# Tuning a nanobody against a phage gp6-like head-tail connector protein

A glutamate projects from a helix of the target, a phage gp6-like head-tail connector protein from Bacillales, and meets both a lysine and a tyrosine of the starting nanobody. Around it lie more glutamates, several leucines and a loop rich in polar residues.

Target sequence: MEPSIALRTRLRRLLNEVIPAGGTEANTNFTDAELDLILTESVDLNAAASTGWLEKAGLLEGEIESYTTGNESYDLTSLKDKLNHAMVMANKYAEMSAAAAAKTASGVMLRVCPPKVL

Starting nanobody, 124 residues: QVQLQESGGGLVQAGGSLRLSCAASGRTSNINSMGWFRQAPGKEREFVAAIKLRYGVPYDADSVKGRFAISRDNAKNTVYLQMNSLKPEDTAVYYCAAYVGAKGFYDPDKAKYWGQGTQVTVSS

The two are predicted to dock like this:
């Protein structure tokens, strides 16, 4: 999709990556340029949000791995909780994007009662 | 662990150019950004430039904007600092740094890995 200041601002809110008062994009996990690249490669805002949460999950996985190999005394429970949250959010936005795509595909209803598989 | 090796420093006349390299080796898959700091004698270590490796987005300190350009080659796990229009004020030891986290890549205290440094001397 075409990036814009408005879309970038909305994406920051969906990712919980709002630039803090008195701060800059460097105080967040994503710069404006990075968010514009995510928007460019995404079909809709929900797909962009799913991608952003997956990237946050990847950052947290790397952080956990670095402490495990460094054998530091940090409390990893908080990082693992944040990782789980990021995965939940990524899946939520992926489902919202997929639901929108299914409606656009002419609204064909399948008569199969699908099991929920996450 | 990750090791960082700087190269390309040396003596150059004012107005000249140098290209610094920083090669990362070891377990580099968790590095999210790499950058350069410099320290002149009697001064604090100063941020120069950084690049986010996933998308190749660069960031420059105001003091070097328009004169220095950071770039990357992910296939070689290497970042480069092209330094143009060098001034005597740019004389310093230049240090490569690598970050696991995405925030605070301007903050030397958040860097996970450091190189040994390379001397850049700009004569008038």
């Amino acid at each position: 999709m075409e990036p814009s200041i408005a879309l970038r601002t909305r994406l920051r809110r969906l990712l919980n990556e709002v630039i803090p008062a008195g701060g800059t994009e460097a105080n967040t996990n994503f710069t404006d340029a990075e968010l514009d690249l995510i928007l460019t490669e995404s079909v809709d805002l929900n797909a962009a949000a799913s991608t952003g949460w997956l990237e946050k999950a990847g950052l947290l996985e790397g952080e956990i791995e670095s402490y495990t190999t460094g054998n530091e005394s940090y409390d990893l429970t908080s990082l693992k909780d944040k990782l789980n949250h990021a995965m939940v959010m990524a899946n939520k936005y992926a489902e919202m994007s997929a639901a929108a795509a299914a409606k656009t595909a002419s609204g064909v209803m399948l008569r199969v009662c699908p099991p929920k598989v996450l | 662990q990750v090791q960082l090796q700087e190269s390309g420093g040396g003596l150059v006349q004012a107005g000249g150019s140098l290209r610094l390299s920083c090669a990362a080796s070891g377990r580099t898959s968790n590095i999210n950004s790499m950058g350069w700091f410099r320290q002149a004698p009697g001064k604090e270590r100063e941020f120069v430039a950084a690049i986010k490796l996933r998308y190749g987005v660069p960031y420059d300190a105001d003091s070097v904007k328009g004169r220095f350009a950071i770039s990357r080659d992910n296939a070689k796990n290497t970042v480069y600092l092209q330094m143009n229009s060098l001034k005597p004020e740019d004389t310093a030891v230049y240090y490569c740094a690598a970050y696991v986290g995405a925030k605070g890549f301007y903050d030397p205290d958040k860097a996970k890995y450091w190189g040994q440094g390379t001397q850049v001397t700009v004569s008038s």

Residues are numbered sequentially along each chain, not by an antibody scheme, which makes that glutamate Glu34. The binder's CDR2 loop lies against it and against target Thr31, Ala33, Leu37 and Glu55. CDR1 meets target Leu59 and Gly62, while CDR3 follows the target from Ala26 to Asn29 and also reaches Leu59.

Every structure and every change in binding described here is computed, and none has been checked by experiment. Each round makes one substitution in the running best, which is initially the starting design.

## Round 1: G101F

What happens when the binder's Gly101, in CDR3, gains an aromatic ring? G101F is predicted to leave binding about the same. The glycine has no lasting contact, whereas phenylalanine rests against target Glu63. Binder Val57 gains contact with target Glu34, but binder Asn30 and Tyr59 lose target Gly62 and Thr31, respectively. An acidic side chain is probably a modest partner for the ring, and the substitution is not kept.

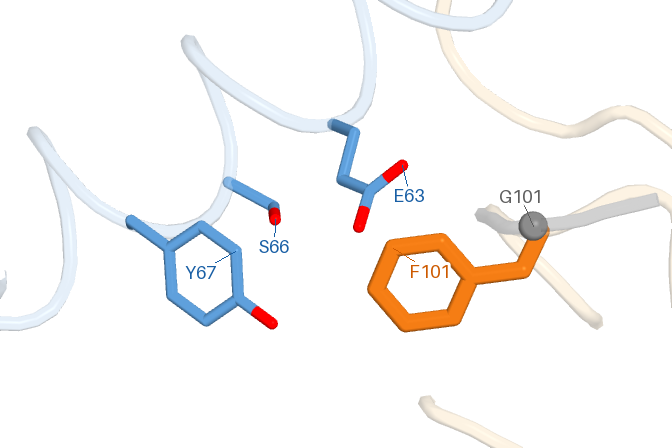
G101F, with the old side chain in gray, the new one in orange and target Glu63, Ser66 and Tyr67 in blue. Throughout, dashed lines are the polar contacts of just the one model drawn; the description keeps to bonds found in a majority of the models.

## Round 2: R27T

Does it matter if Arg27 in CDR1 becomes a short, neutral threonine? Predicted binding hardly moves. The arginine only grazes target Glu65 and Thr69, so there seems to be little to lose when threonine falls short of both. Binder Lys52 adds a hydrogen bond to the backbone of target Asn29, while binder Tyr59 lets go of target Thr31. The starting design stays.

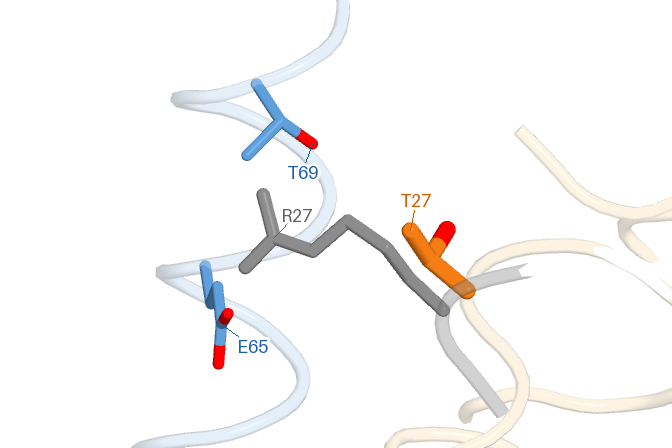
R27T beside target Glu65 and Thr69.

## Round 3: Y59R

How does arginine compare with Tyr59 in CDR2? The two are about level in predicted binding, so tyrosine remains. Its packing and hydrogen bond with target Thr31 give way to a faint contact between arginine and target Ala26. New contacts from binder Val57 to target Glu34 and from binder Val100 to target Gly62 may compensate, or the lost bond may simply be worth little.

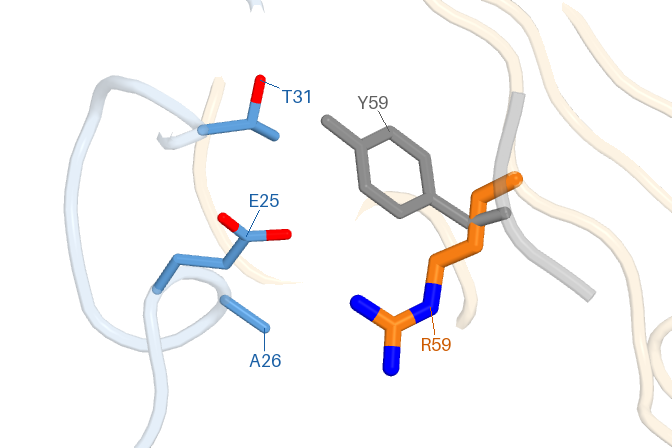
Y59R with target Glu25, Ala26 and Thr31.

## Round 4: V100T

What follows from trading a methyl group of CDR3's Val100 for a hydroxyl? V100T has no appreciable predicted effect on binding and is set aside. Valine only brushes target Leu59, Gly62 and Glu63, and the similarly sized threonine holds no steady contact. Binder Asn30 also slips off target Gly62, apparently at little cost.

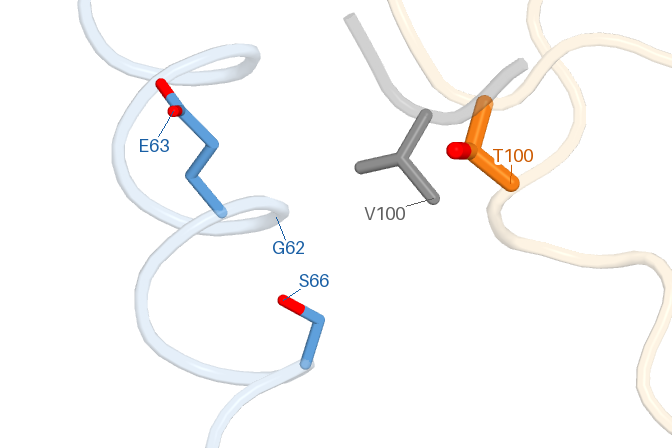
V100T near target Gly62, Glu63 and Ser66.

## Round 5: K52P

What does proline do in place of Lys52 in CDR2? It is predicted to diminish binding, and lysine is retained. The lysine lies against target Glu34 and forms a salt bridge with it, whereas the proline variant cannot be placed reliably on the target. Proline removes the positive charge and restricts the backbone, and either could be responsible.

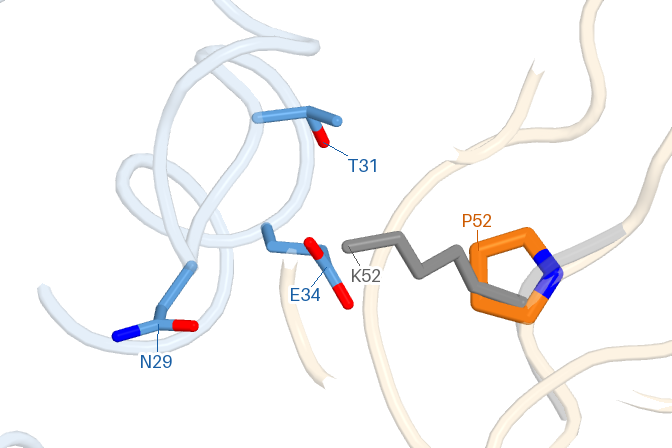
K52P, with the variant laid onto the earlier design's pose, near target Asn29, Thr31 and Glu34.

## Round 6: A102G

How does the design fare when Ala102 in CDR3 loses its methyl group? A102G is predicted to boost binding and gives a new running best. Alanine sits against target Asn29 and Leu59, while glycine only skims these and target Thr28.

The gains appear elsewhere. Binder Lys52 hydrogen-bonds to the backbone of target Asn29, binder Val57 meets target Glu34, and binder Arg27 meets target Thr69. A smaller, more flexible residue may let the loops settle more comfortably.

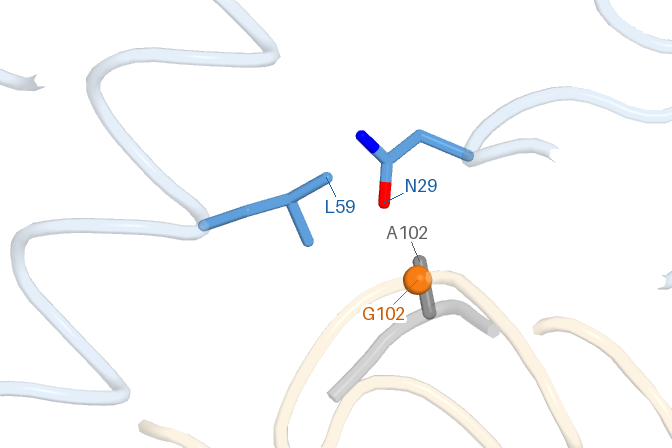
A102G next to target Asn29 and Leu59.

## Round 7: K103I

What if the neighboring Lys103 in CDR3 becomes isoleucine? The prediction is diminished binding, so the substitution is dropped. Lysine runs along target Asn27 and Thr28, and no dependable pose emerges for the variant. A branched hydrocarbon may suit this polar stretch less well than a flexible, charged chain, though there are no reliable new contacts to confirm that.

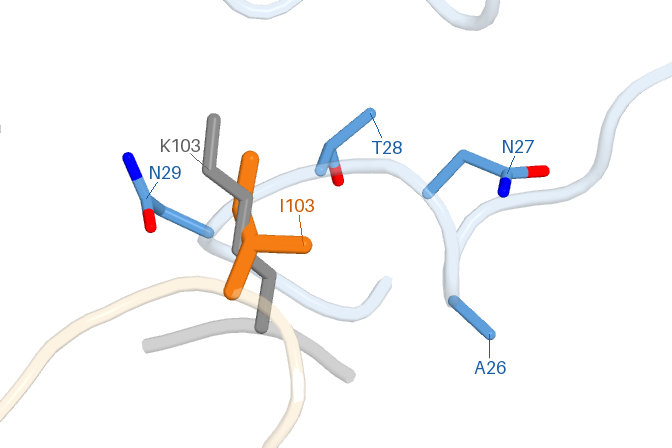
K103I with target Ala26, Asn27, Thr28 and Asn29.

## Round 8: S29N

Is there any consequence when Ser29 in CDR1 becomes asparagine? Binding is predicted to hold steady. Both small polar residues make only glancing contact with target Glu65, suggesting that the amide finds no useful partner. Binder Arg27 loses its contact with target Thr69, and the running best keeps serine.

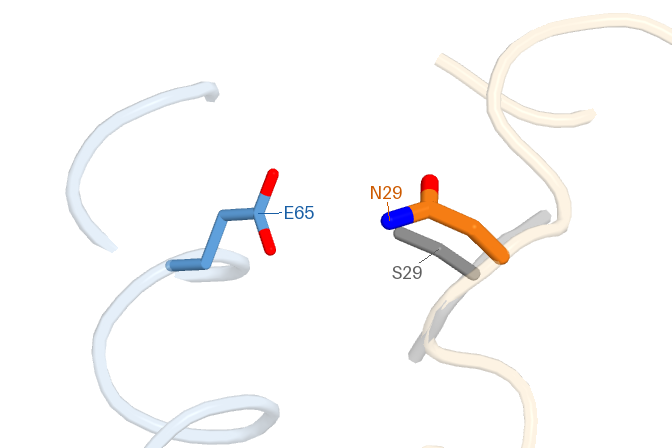
S29N beside target Glu65.

## Round 9: Y55H

How does histidine compare with Tyr55 in CDR2? Y55H leaves predicted binding essentially unchanged and is not adopted. Tyrosine contacts target Glu34, Leu37, Ile38 and Glu55, with a hydrogen bond to Glu55. Histidine preserves all of this except the Ile38 contact, so the smaller ring appears to do much the same job. Binder Arg27 again leaves target Thr69.

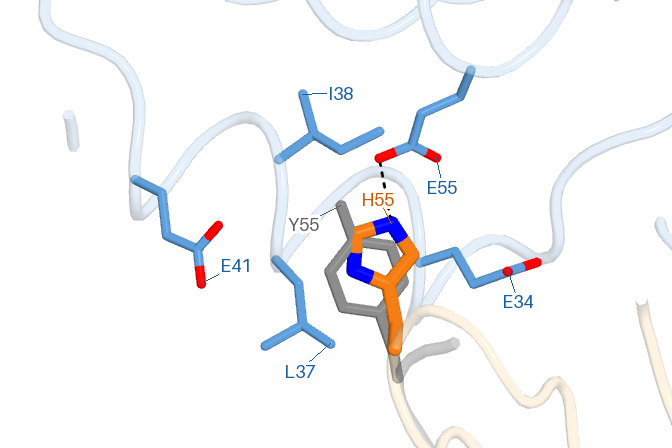
Y55H among target Glu34, Leu37, Ile38, Glu41 and Glu55.

## Round 10: G102F

What comes of replacing Gly102 in CDR3 with phenylalanine? G102F is predicted to diminish binding, so glycine stays. Where glycine scarcely reaches the surface, the ring presses against target Asn29, Lys56, Leu59 and Leu60. Binder Tyr59 gains target Glu25 and Ala26, and binder Lys103 trades contact with target Thr28 for a salt bridge to target Glu63.

These added contacts do not explain the decline. Since glycine outperforms both alanine and phenylalanine, this position may need smallness or backbone freedom.

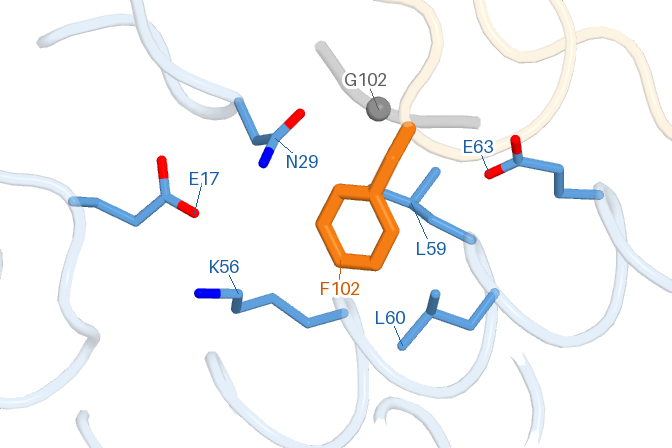
G102F, with the old binder laid onto the new pose, near target Asn29, Lys56, Leu59, Leu60 and Glu63.

## Round 11: R27N

What is the effect of asparagine at CDR1's Arg27? Predicted binding is much as before, and arginine remains. In the running best, the arginine touches target Thr69 and forms a salt bridge with target Glu65. Asparagine keeps neither, while binder Tyr59 picks up target Glu25. The salt bridge seems to contribute little, as is common for charge pairs exposed to water.

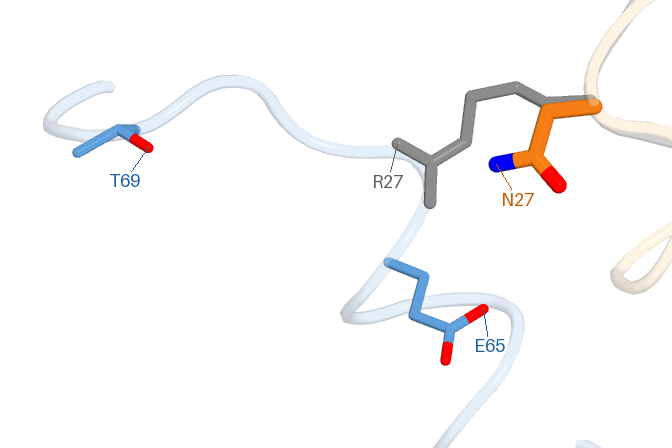
R27N with target Glu65 and Thr69.

## Round 12: V100H

How does CDR3 respond to histidine in place of Val100? This substitution is predicted to diminish binding and is discarded. Valine now lies against target Glu63 and Ser66, and histidine retains only Ser66. Binder Asn30 also switches its hydrogen bond from the backbone of target Gly62 to target Glu65. Because threonine is tolerated in the starting design, the ring's bulk is a likelier cause than its polarity.

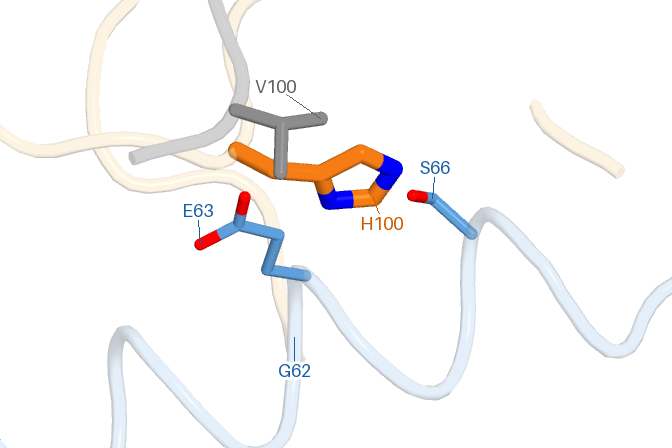
V100H beside target Gly62, Glu63 and Ser66.

## Round 13: R27K

What if Arg27 in CDR1 becomes lysine, keeping its charge? No real change in binding is predicted, and the running best stands. Lysine does not maintain the arginine's contacts with target Glu65 and Thr69, and binder Asn30 loses its hydrogen bond to the backbone of target Gly62. Once more, the arginine's interactions look dispensable.

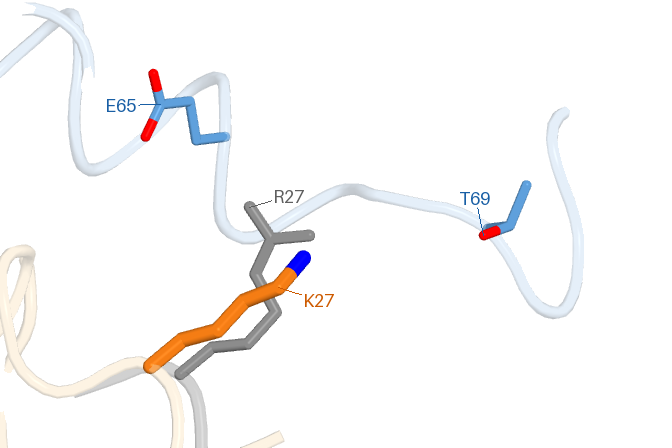
R27K near target Glu65 and Thr69.

## Round 14: G101F

What does phenylalanine at CDR3's Gly101 do now that binder position 102 is glycine? G101F is predicted to boost binding greatly, and it joins A102G in the running best. Gly101 only grazes target Leu59 and Glu63, but the ring nestles against target Asn29, Lys56, Leu59 and Leu60. The leucines and the lysine's hydrocarbon stem offer a surface well suited to an aromatic group.

Binder Asn32 gains a hydrogen bond to the backbone of target Asn29, and binder Asn30 and Lys52 reach target Glu63 and Thr31, respectively. Binder Arg27 loses target Thr69, binder Lys103 loses target Thr28, and binder Asn30 gives up its hydrogen bond to target Gly62.

The only sequence difference from round 1 is A102G, so the benefit depends on that substitution. Removing the alanine's methyl group plausibly clears the space, or frees the backbone, for the ring to reach this patch.

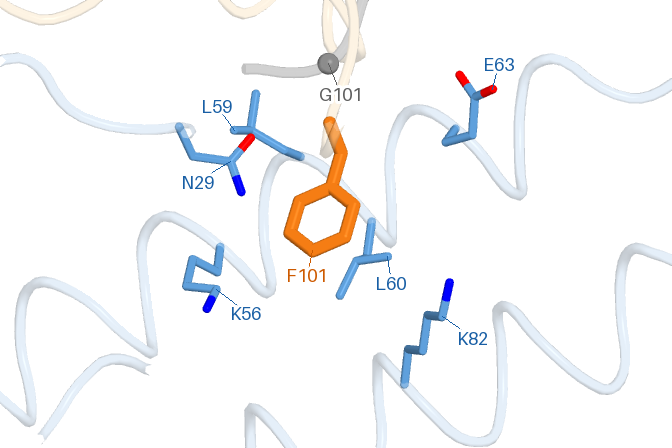
G101F among target Asn29, Lys56, Leu59, Leu60, Glu63 and Lys82.

## Round 15: S29Y

How does tyrosine fare in place of Ser29 in CDR1? S29Y is predicted to diminish binding, and serine is kept. Serine lightly brushes target Gly58, Leu59, Gly62 and Glu65, and tyrosine does no more than brush the last three. The contacts offer no clear explanation, although the earlier tolerance of asparagine hints that the ring is too large.

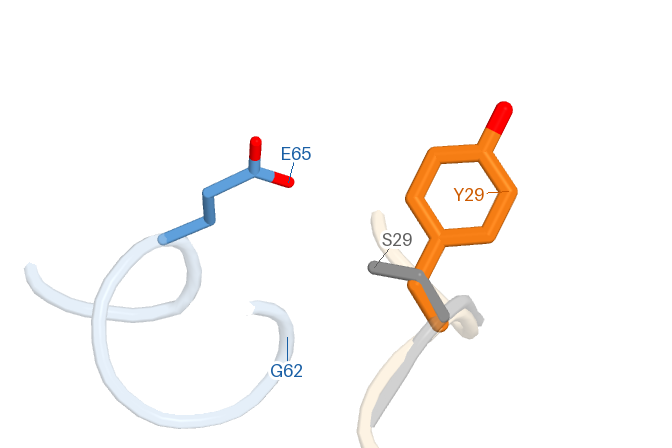
S29Y with target Gly62 and Glu65.

## Round 16: Y55R

What happens when Tyr55 in CDR2 gives way to arginine? A boost in binding is predicted, and Y55R is carried forward. Arginine keeps the tyrosine's packing against target Leu37 and Ile38, though not Glu34. In place of a hydrogen bond to target Glu55, it forms salt bridges with both Glu55 and Glu41 of the target. Binder Val57 loses target Ala33.

The likely advantage is a long stem that covers the hydrophobic residues and delivers a positive charge to the glutamates, which neither tyrosine nor the shorter, mostly neutral histidine supplies.

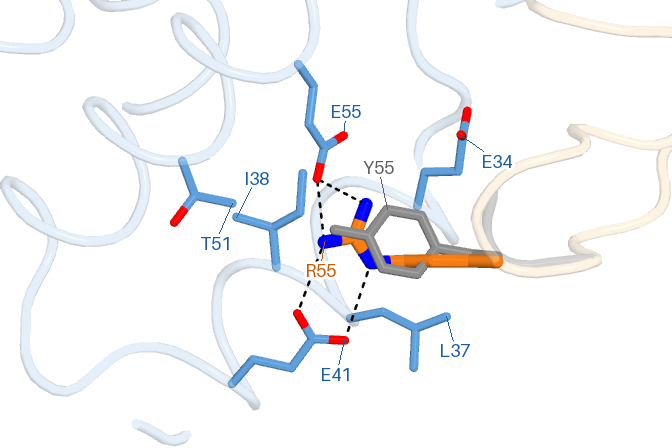
Y55R among target Glu34, Leu37, Ile38, Glu41 and Glu55.

## Round 17: N32Y

What results from changing Asn32 in CDR1 to tyrosine? N32Y is predicted to diminish binding sharply, so asparagine stays. Tyrosine preserves the hydrogen bond to the backbone of target Asn29 and the contact with target Leu59, and even adds a hydrogen bond to target Glu34.

However, the binder shifts on the target. Its Asn30 leaves target Glu63 to bond with Glu65, and its Lys52 loses target Thr31, while its Phe101 and Lys103 gain target Glu63 and Thr28, respectively. The larger residue may force a poorer overall fit that the new contacts cannot repay.

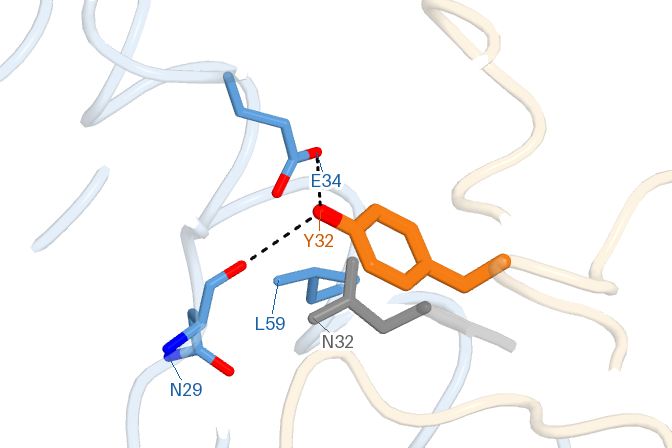
N32Y beside target Asn29, Glu34 and Leu59.

## Round 18: R27K

How does lysine at CDR1's Arg27 behave with G101F and Y55R in place? Predicted binding is about the same, and the substitution is not kept. Arginine now has no persistent contact and lysine merely skims target Glu65, consistent with a position on the fringe of the interface.

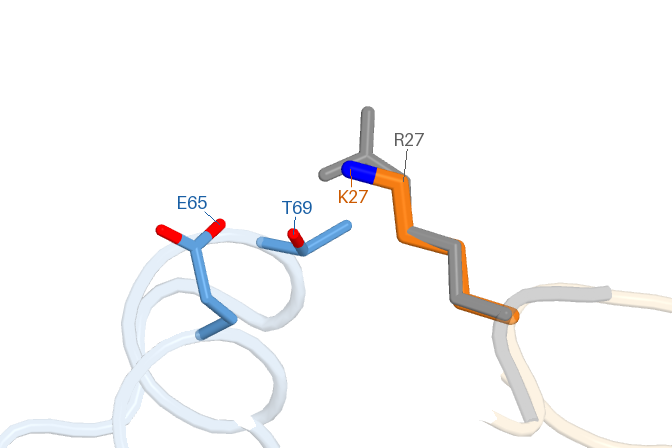
R27K alongside target Glu65 and Thr69.

## The resulting design: G101F, A102G and Y55R

The best design overall comes from round 16. Together, its three substitutions are predicted to boost binding greatly over the start, and its interface is modelled with confidence.

Final sequence: QVQLQESGGGLVQAGGSLRLSCAASGRTSNINSMGWFRQAPGKEREFVAAIKLRRGVPYDADSVKGRFAISRDNAKNTVYLQMNSLKPEDTAVYYCAAYVFGKGFYDPDKAKYWGQGTQVTVSS

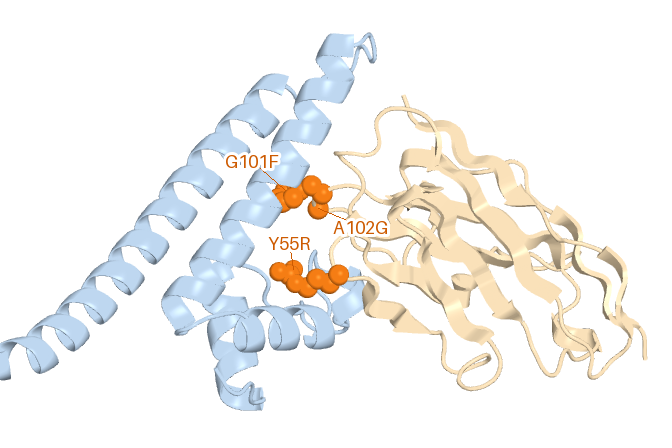
The whole final complex, with the target in pale blue, the binder in pale orange and the side chains that differ from the start as orange spheres.

## What this target wants from a binder

In CDR3, the predictions favor phenylalanine at binder position 101, lying against target Asn29, Lys56, Leu59 and Leu60, with glycine at 102. The ring brings no predicted gain beside an alanine, and reaching the same patch from position 102 is unfavorable. On either side, a compact valine at 100 is preferred to histidine, and lysine at 103 to isoleucine.

In CDR2, they favor long, positively charged side chains facing the acidic helices. Binder Lys52 pairs with target Glu34, and binder Arg55 lies over target Leu37 and Ile38 while bridging to Glu41 and Glu55. Placement seems to matter more than net charge, since adding arginine at binder position 59 or removing it at 27 changes little.

In CDR1, they favor small polar residues, especially Asn32, which bonds to the backbone of target Asn29 and rests against target Leu59. The predictions argue against proline at binder position 52 and against bulky rings at 29, 32, 100 and 102, even where a ring adds contacts.